# Tuning an antibody Fv against a mycobacterial DUF1842 protein

The starting design is an antibody Fv modelled against a loop and the neighbouring strands of a DUF1842 domain-containing protein from Mycobacterium sp. Every structure and every effect on binding described here is computed rather than measured.

Target: MNPETPGLHPHYTLICDDVRLELGNRFSLIGVFQNIVTAQLPISLVKLAAVTYWHGQGTGAAQVRVVSPDRTEVIVISEPTTIDLPAGGFTHNVVLFVNVALQREGTYWVQTLLDSKVVGEVPFSVVLQQPESA

Starting design: VH: QVQLVQSGAELKKPGSSVKVSCKASGYTFTNSAMNWVKQAPGQGLEWIGRIKVRYDETHYNQDFKDKATLTVDKSTNTAYMELSSLRSEDTAVYYCARFTLDEGIDWGQGTLVTVSS VL: DIQMTQSPSTLSASVGDRVTITCKASENIYAFVSWYQQKPGKAPKLLIYGADDLKTGVPSRFSGSGSGTDFTLTISSLQPDDFATYYCGQELSKKSTFGQGTKVEVK

In silico complex, binder last:
Amino acid sequence: MNPETPGLHPHYTLICDDVRLELGNRFSLIGVFQNIVTAQLPISLVKLAAVTYWHGQGTGAAQVRVVSPDRTEVIVISEPTTIDLPAGGFTHNVVLFVNVALQREGTYWVQTLLDSKVVGEVPFSVVLQQPESA
Amino acid sequence: QVQLVQSGAELKKPGSSVKVSCKASGYTFTNSAMNWVKQAPGQGLEWIGRIKVRYDETHYNQDFKDKATLTVDKSTNTAYMELSSLRSEDTAVYYCARFTLDEGIDWGQGTLVTVSS
Amino acid sequence: DIQMTQSPSTLSASVGDRVTITCKASENIYAFVSWYQQKPGKAPKLLIYGADDLKTGVPSRFSGSGSGTDFTLTISSLQPDDFATYYCGQELSKKSTFGQGTKVEVK
């Protein structure tokens, strides 16, 4: 059993269409969502953002990936970002993906990785719904 | 606990076919892919192909696309590999192996297929 | 396809030795590598996944390290049960690929 690294913990992840940097080192989360209803597949998301709040102490390499509903395919994965926090530290980590191709309906998983190990995940659904002809 | 139980050893004549089964338990069968791997006597591991169980979707090593056919039966949680037109070079132990991104590969016990005149 | 190259192909060692096996990927796979142990007549057994995470029940003398393209399996003090062939495999691509194997045998 690997010794547990003291203390980098993802508190939450929100998924959204975009993130905009605002004055004063703030940011706005634009279009927070949990499901996508579409008339046809495949679709490509112009942007997909994941915003993770980290707290704790330590250093690690964080990544975010989007995983297929059957958990066998990586749709997109970010380059590693170093999270380095002093005691009692916290920060947001923002990942923006562009042109995310989604082939299938079902529940996708936005996974947070620390040193290549899954430490959290949030779902979103893709639902294929044909338009009514009336 | 993940378990993959394969069918028993087969002795076959050249030109015939064989269907090896792999019964899965201890996990959600449709949230995985089933790989098949060949190991010829004294040799390393050679990937044959994979079936994504939920979609019944196969991907083959080019060297095996005319040799192997992968299927699943979701009602019995069982994966199958059929080898056609058997030749002496097909003598090997064949493994099924469950794959997910999060957990790596879990292996079945192997099925020896012997092709002999 | 991502190619995995192991070294050495064969390693002679004695009980108590520290054994190191390396695996090189043809492109960046971050830490998405697994290590397997295979004894004659048996299926491969997962030892390590995610480069350094031990599978439940695997003795602590096994450890893994590395990221990117270069990975290492270490046995800190070789035991009689550890004479076997070891394989690395990558978990990132749509196709599973394996190293050619490293046979650890009695010196």

Numbering is sequential along each chain. Binder residues are marked heavy or light, and all others belong to the target.

The heavy chain surrounds the target stretch from Pro69 to Val74, with CDR-H2 also reaching Arg104 and CDR-H3 reaching Arg65. The light chain sits alongside, meeting Glu73, Ile77, Glu79 and Lys117. Each design is made from, and compared with, the best one so far, called the working design.

## The target loop and its flanks

Design 1. What happens with tyrosine in place of heavy Glu57 and methionine in place of heavy Leu101? The glutamate forms a salt bridge with Arg104. The leucine lies against Val67 and Arg71 through Val74, with a backbone hydrogen bond to Arg71.

Result: The design ranks far lower, with no reliable placement on the target. Losing the charge pair or the leucine's branched shape could be responsible.

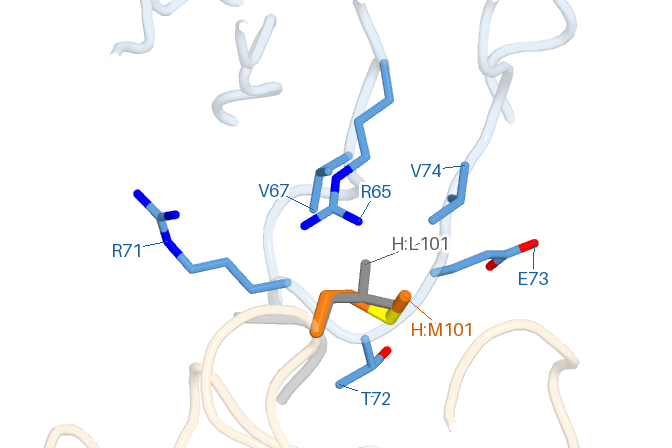
Methionine (new, orange) in place of heavy Leu101 (old, gray), with target Arg65, Val67 and Arg71 through Val74 in blue. These views use one predicted model apiece and draw its polar contacts as dashes; some don't hold up in repeat predictions, and the text doesn't count them.

Design 2. What about lysine in place of heavy Thr30 and glutamine in place of heavy Lys52? The threonine grazes Asp70, while heavy Lys52 pairs with Glu73 near the like charge of Arg104.

Result: The ranking is about the same, and neither mutation is kept. The new lysine also just grazes Asp70. The glutamine hydrogen-bonds to Asp70, Thr72 and Glu73, which may offset the lost salt bridge.

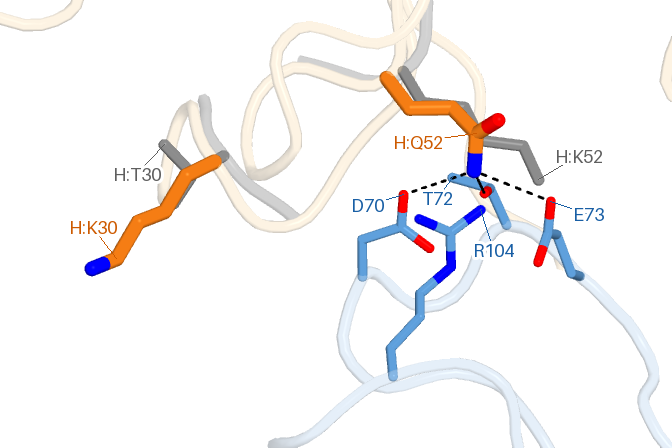
Glutamine in place of heavy Lys52 and lysine in place of heavy Thr30, with target Asp70, Thr72, Glu73 and Arg104.

Design 3. How does the Fv fare with asparagine in place of heavy Tyr55, aspartate in place of heavy Thr100 and lysine in place of light Tyr30? Heavy Tyr55 rests on Asp70 and Arg104, the threonine brushes Arg71, and light Tyr30 hydrogen-bonds to Glu79.

Result: The modelled interaction gets much weaker, and the pose becomes uncertain. Removing two contacting rings is a plausible cause, though no mutation can be singled out.

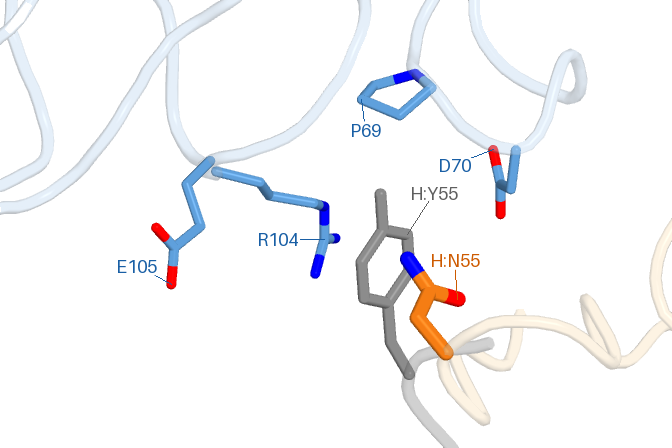
Asparagine in place of heavy Tyr55, overlaid on the earlier pose beside target Asp70 and Arg104.

Design 4. What does arginine in place of light Ala31 do? The alanine makes only slight contact with Ser116.

Result: Predicted affinity is essentially unchanged, so the alanine stays. The arginine lies against Asp115 and Ser116, and light Asp53 gains a salt bridge to Lys117, but these contacts bring no evident benefit.

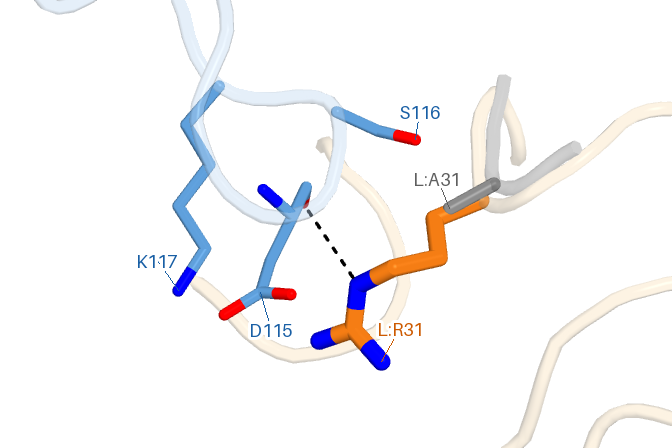
Arginine in place of light Ala31, with target Asp115, Ser116 and Lys117.

## Around target Arg65 and Arg104

Design 5. What follows from glycine in place of heavy Asp56 and serine in place of heavy Asp102? Heavy Asp56 has no lasting target contact. Heavy Asp102 forms salt bridges with Arg65 and Arg71, hydrogen-bonds to Gln111 and sits near Glu121.

Result: The pair is expected to enhance affinity, and this becomes the working design. The serine hydrogen-bonds to Arg65, and the glycine makes no steady contact. Light Asp53 gains a salt bridge to Lys117, while heavy Arg54 leaves Pro69. Less repulsion from Glu121 may outweigh the lost charge pairs, or glycine may let CDR-H2 adopt an easier turn.

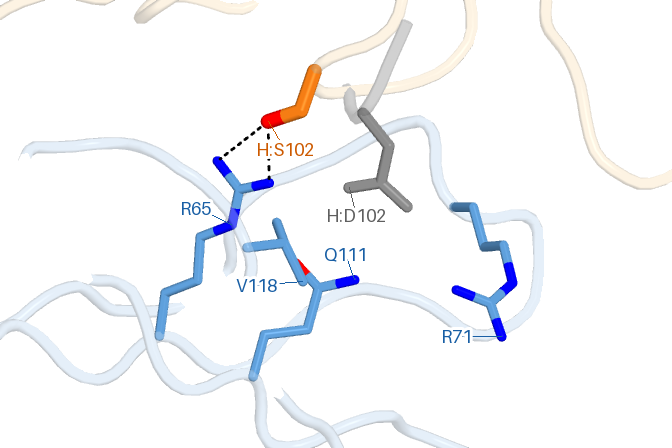
Serine in place of heavy Asp102, with target Arg65, Arg71, Gln111 and Val118.

Design 6. What is the effect of leucine in place of both heavy Ser32 and heavy Tyr55? The serine shares a backbone hydrogen bond with Asp70, and the tyrosine covers Asp70 and Arg104.

Result: The mutations are predicted to destabilize the complex greatly, leaving no dependable pose. Leucine may be a poor substitute for a flat ring against Arg104, although either change could contribute.

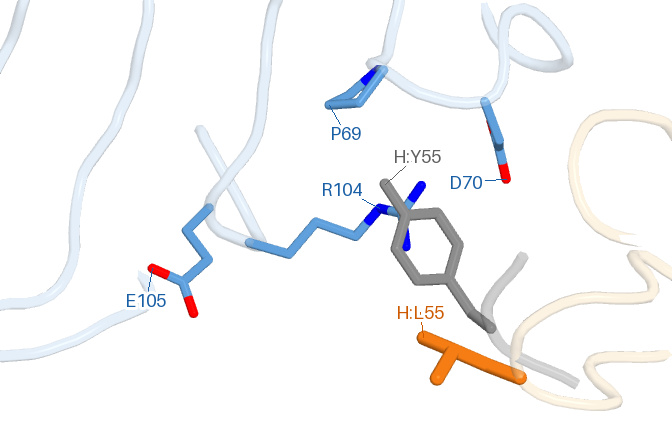
Leucine in place of heavy Tyr55, with target Pro69, Asp70, Arg104 and Glu105.

Design 7. What comes of lysine in place of heavy Arg50 and glutamine in place of heavy Glu57? The arginine skims Thr72, and the glutamate pairs with Arg104.

Result: This design ranks far lower and cannot be placed with confidence. Glutamine keeps the glutamate's size without its charge, so, as in design 1, the Arg104 salt bridge is a suspect. Neither design tests it alone.

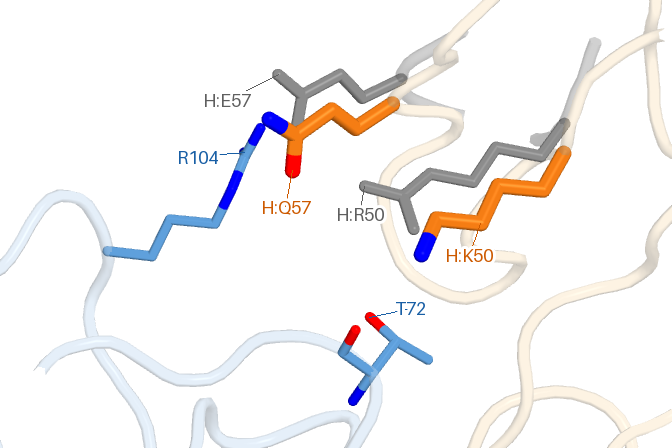
Lysine in place of heavy Arg50 and glutamine in place of heavy Glu57, overlaid on the earlier pose with target Thr72 and Arg104.

Design 8. How do proline in place of heavy Asn31, phenylalanine in place of heavy Arg54 and histidine in place of heavy Tyr55 perform? The asparagine brushes Pro69 through Arg71. The other two rest on Asp70, and the tyrosine also meets Arg104.

Result: They are expected to reduce affinity sharply, and no clear binding mode emerges. Proline may distort CDR-H1, or the CDR-H2 changes may spoil the fit around Asp70.

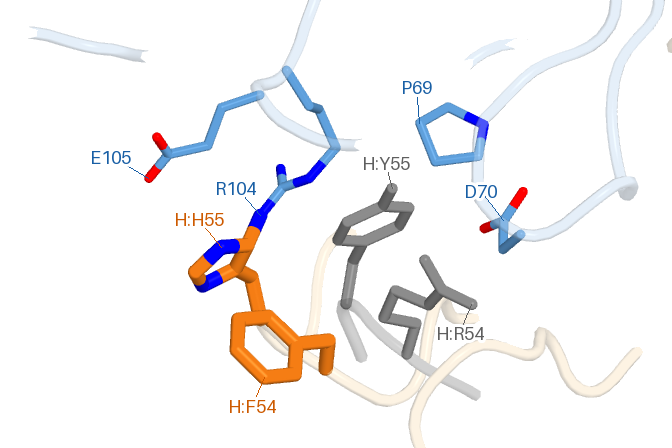
Histidine in place of heavy Tyr55 and phenylalanine in place of heavy Arg54, with target Pro69, Asp70 and Arg104.

## The surface around target Asp70 to Val74

Design 9. What happens with leucine in place of heavy Phe99, valine in place of heavy Leu101 and methionine in place of light Tyr30? The phenylalanine sits on Thr72, and heavy Leu101 spans Val67 and Arg71 through Val74. The tyrosine hydrogen-bonds to Glu79 and leans on Pro80.

Result: The modelled interaction gets weaker. Valine preserves the contacts at its position, but heavy Leu99 loses Thr72 and the methionine shifts to Ile77. Backbone hydrogen bonds to Asp70 and Ser116 disappear, as does the salt bridge from light Asp52 to Lys117, suggesting a looser fit across both chains.

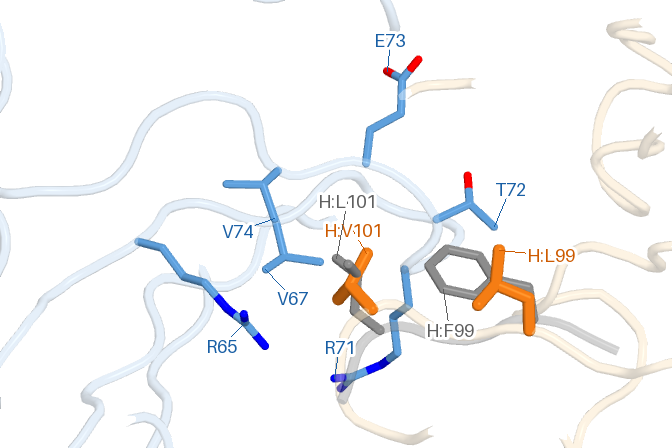
Valine in place of heavy Leu101 and leucine in place of heavy Phe99, with target Val67 and Arg71 through Val74.

Design 10. What about methionine in place of both heavy Lys52 and light Tyr30, with tyrosine in place of heavy Ser102? The lysine pairs with Glu73, light Tyr30 meets Glu79 and Pro80, and the serine hydrogen-bonds to Arg65.

Result: The combination ranks much lower, without a trustworthy pose. Methionine cannot replace the polar bonds to Glu73 as glutamine does in design 2, which may matter, and the new tyrosine may crowd Arg65.

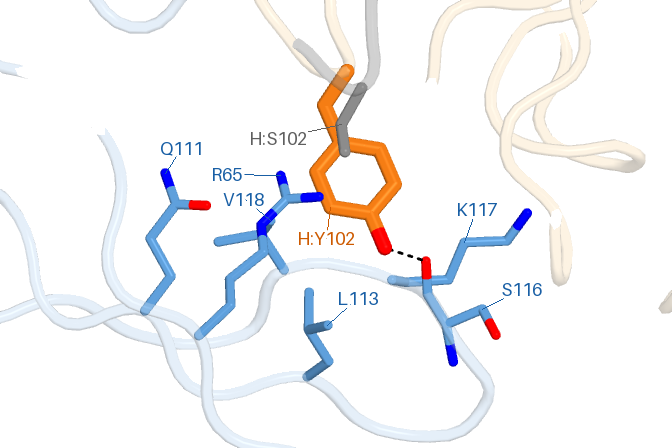
Tyrosine in place of heavy Ser102, with target Arg65, Gln111, Leu113 and Val118.

Design 11. What do tyrosine in place of heavy Arg54 and histidine in place of heavy Tyr55 do? Both original residues lie against Asp70, and heavy Tyr55 also covers Arg104.

Result: The modelled interaction gets far weaker, and the placement is unresolved. With CDR-H1 unmutated this time, the loss traces to this CDR-H2 pair, perhaps through poorer packing on Asp70 and Arg104.

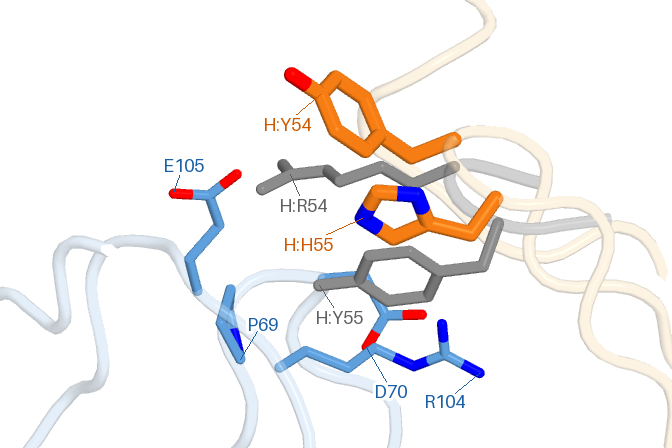
Histidine in place of heavy Tyr55 and tyrosine in place of heavy Arg54, overlaid on the earlier pose with target Asp70 and Arg104.

Design 12. How does arginine in place of heavy Ser32 fare? The serine's backbone hydrogen-bonds to that of Asp70.

Result: The mutation is predicted to stabilize the complex and joins the working design. The arginine keeps the backbone bond and lies along Arg71 despite their like charges. Heavy Lys52 settles against Thr72 and Glu73, while heavy Phe99 loses Thr72 and heavy Leu101 loses its packing and hydrogen bond with Arg71. These mixed changes do not clearly explain the gain.

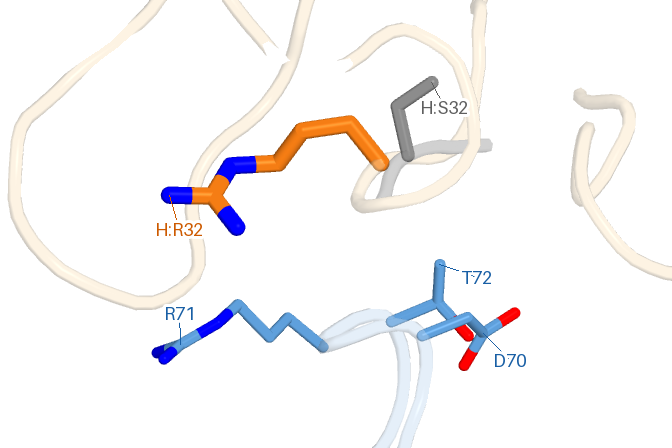
Arginine in place of heavy Ser32, with target Asp70, Arg71 and Thr72.

Design 13. What follows from isoleucine in place of heavy Leu101, alanine in place of heavy Ser102 and serine in place of light Tyr30? The leucine now touches Arg65, Val67 and Val74. Heavy Ser102 hydrogen-bonds to Arg65, and the tyrosine meets Glu79 and Pro80.

Result: The set is expected to reduce affinity greatly, with too uncertain a pose to read contacts. Altered branching, a missing hydroxyl and a missing ring could each contribute.

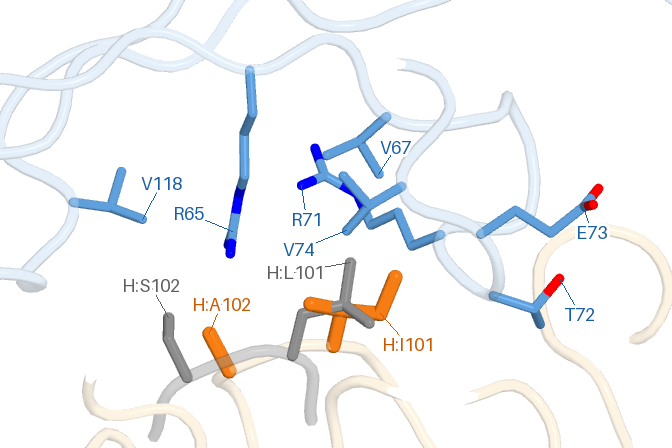
Isoleucine in place of heavy Leu101 and alanine in place of heavy Ser102, with target Arg65, Val67 and Val74.

Design 14. What is the effect of serine in place of heavy Arg32, arginine in place of heavy Lys52 and isoleucine in place of heavy Thr100? Heavy Arg32 contacts Asp70 and Arg71, the lysine touches Thr72 and pairs with Glu73, and the threonine has no consistent contact.

Result: It ranks higher and becomes the working design. Heavy Arg52 forms salt bridges with Asp70 and Glu73 and hydrogen-bonds to Thr72, though it lies near Arg104. The restored serine keeps the Asp70 backbone bond, and the isoleucine only grazes Arg71. Heavy Arg54 regains Pro69, heavy Phe99 regains Thr72, and heavy Leu101 recovers its bond to Arg71. Arginine's broad charged head plausibly suits this acidic loop, but its share of the gain is not isolated.

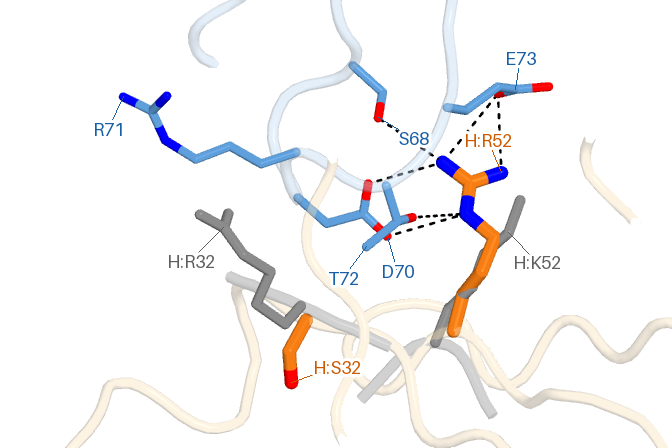
Arginine in place of heavy Lys52 and serine in place of heavy Arg32, with target Asp70 through Glu73.

Design 15. What does serine in place of heavy Phe99 do? The ring rests on Thr72.

Result: The ranking holds about level, and the phenylalanine stays. The serine makes no steady contact, the backbone bonds to Asp70 and Arg71 are lost, and heavy Arg54 leaves Pro69. A new salt bridge from heavy Arg50 to Glu73 may compensate.

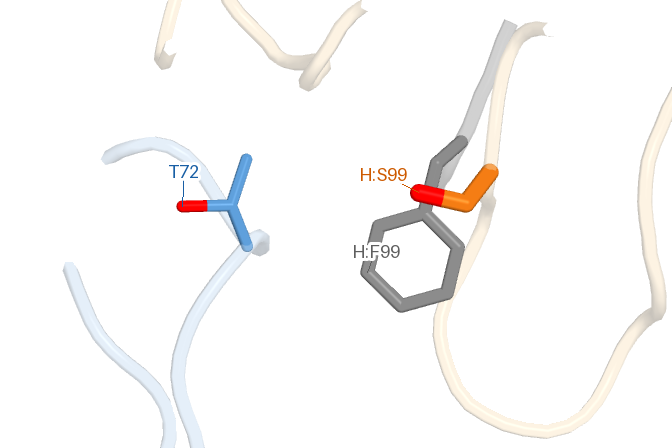
Serine in place of heavy Phe99, with target Thr72.

Design 16. What comes of tryptophan in place of heavy Asn31 and leucine in place of heavy Ile100? The asparagine skims Pro69 and Asp70, and the isoleucine skims Arg71.

Result: The pair is predicted to destabilize the complex markedly and is not kept. The tryptophan lies on Pro69 and Gly106, while the leucine still grazes Arg71. Heavy Ala33 and heavy Arg52 trade contacts with Thr72 for packing on Asp70, heavy Arg54 pairs with Glu105, and heavy Ser32 loses its backbone bond. The bulky ring may push the heavy chain out of register with the loop.

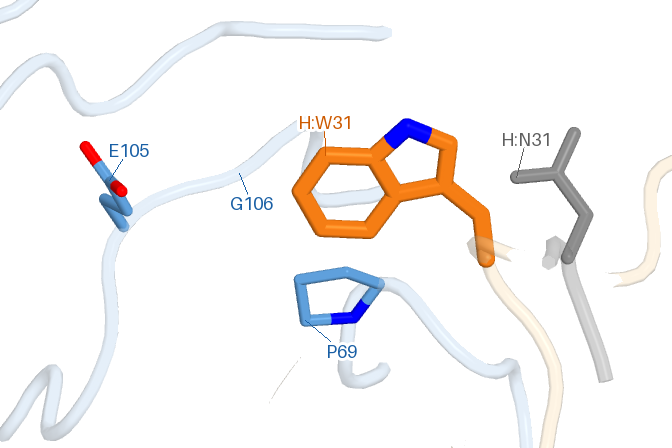
Tryptophan in place of heavy Asn31, with the earlier binder overlaid on the new pose beside target Pro69, Glu105 and Gly106.

## The whole interface

Design 14 is the best overall, ranking far higher than the start with a confidently predicted interface. It carries arginine in place of heavy Lys52, glycine in place of heavy Asp56, isoleucine in place of heavy Thr100 and serine in place of heavy Asp102.

Final design: VH: QVQLVQSGAELKKPGSSVKVSCKASGYTFTNSAMNWVKQAPGQGLEWIGRIRVRYGETHYNQDFKDKATLTVDKSTNTAYMELSSLRSEDTAVYYCARFILSEGIDWGQGTLVTVSS VL: DIQMTQSPSTLSASVGDRVTITCKASENIYAFVSWYQQKPGKAPKLLIYGADDLKTGVPSRFSGSGSGTDFTLTISSLQPDDFATYYCGQELSKKSTFGQGTKVEVK

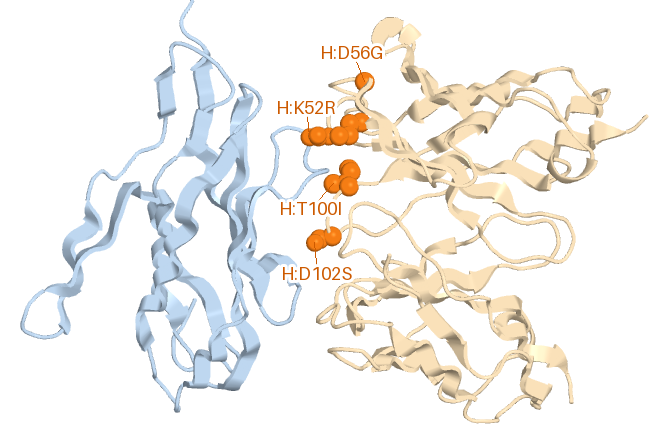
The final complex, with the target pale blue, the binder pale orange and side chains that differ from the start as orange spheres.

The predictions favor a binder that holds target Asp70 to Val74 with both polar and nonpolar side chains. Heavy Arg52 engages the acids, heavy Leu101 covers Val67 and Val74, and the small, polar heavy Ser102 meets Arg65. At Arg104, they favor the ring of heavy Tyr55 and the negative charge of heavy Glu57. Light Tyr30 and light Phe32 add aromatic packing, while light Asp52 and light Lys94 pair with Lys117 and Glu73, respectively.

Heavy positions 30, 32 and 99 and light position 31 tolerate at least some change. The predictions argue against proline or tryptophan at heavy position 31, and against replacing heavy Arg54, heavy Tyr55, heavy Glu57, heavy Leu101 or light Tyr30. Every design with such a change ranks lower, though always with other mutations present, so each warning remains an inference.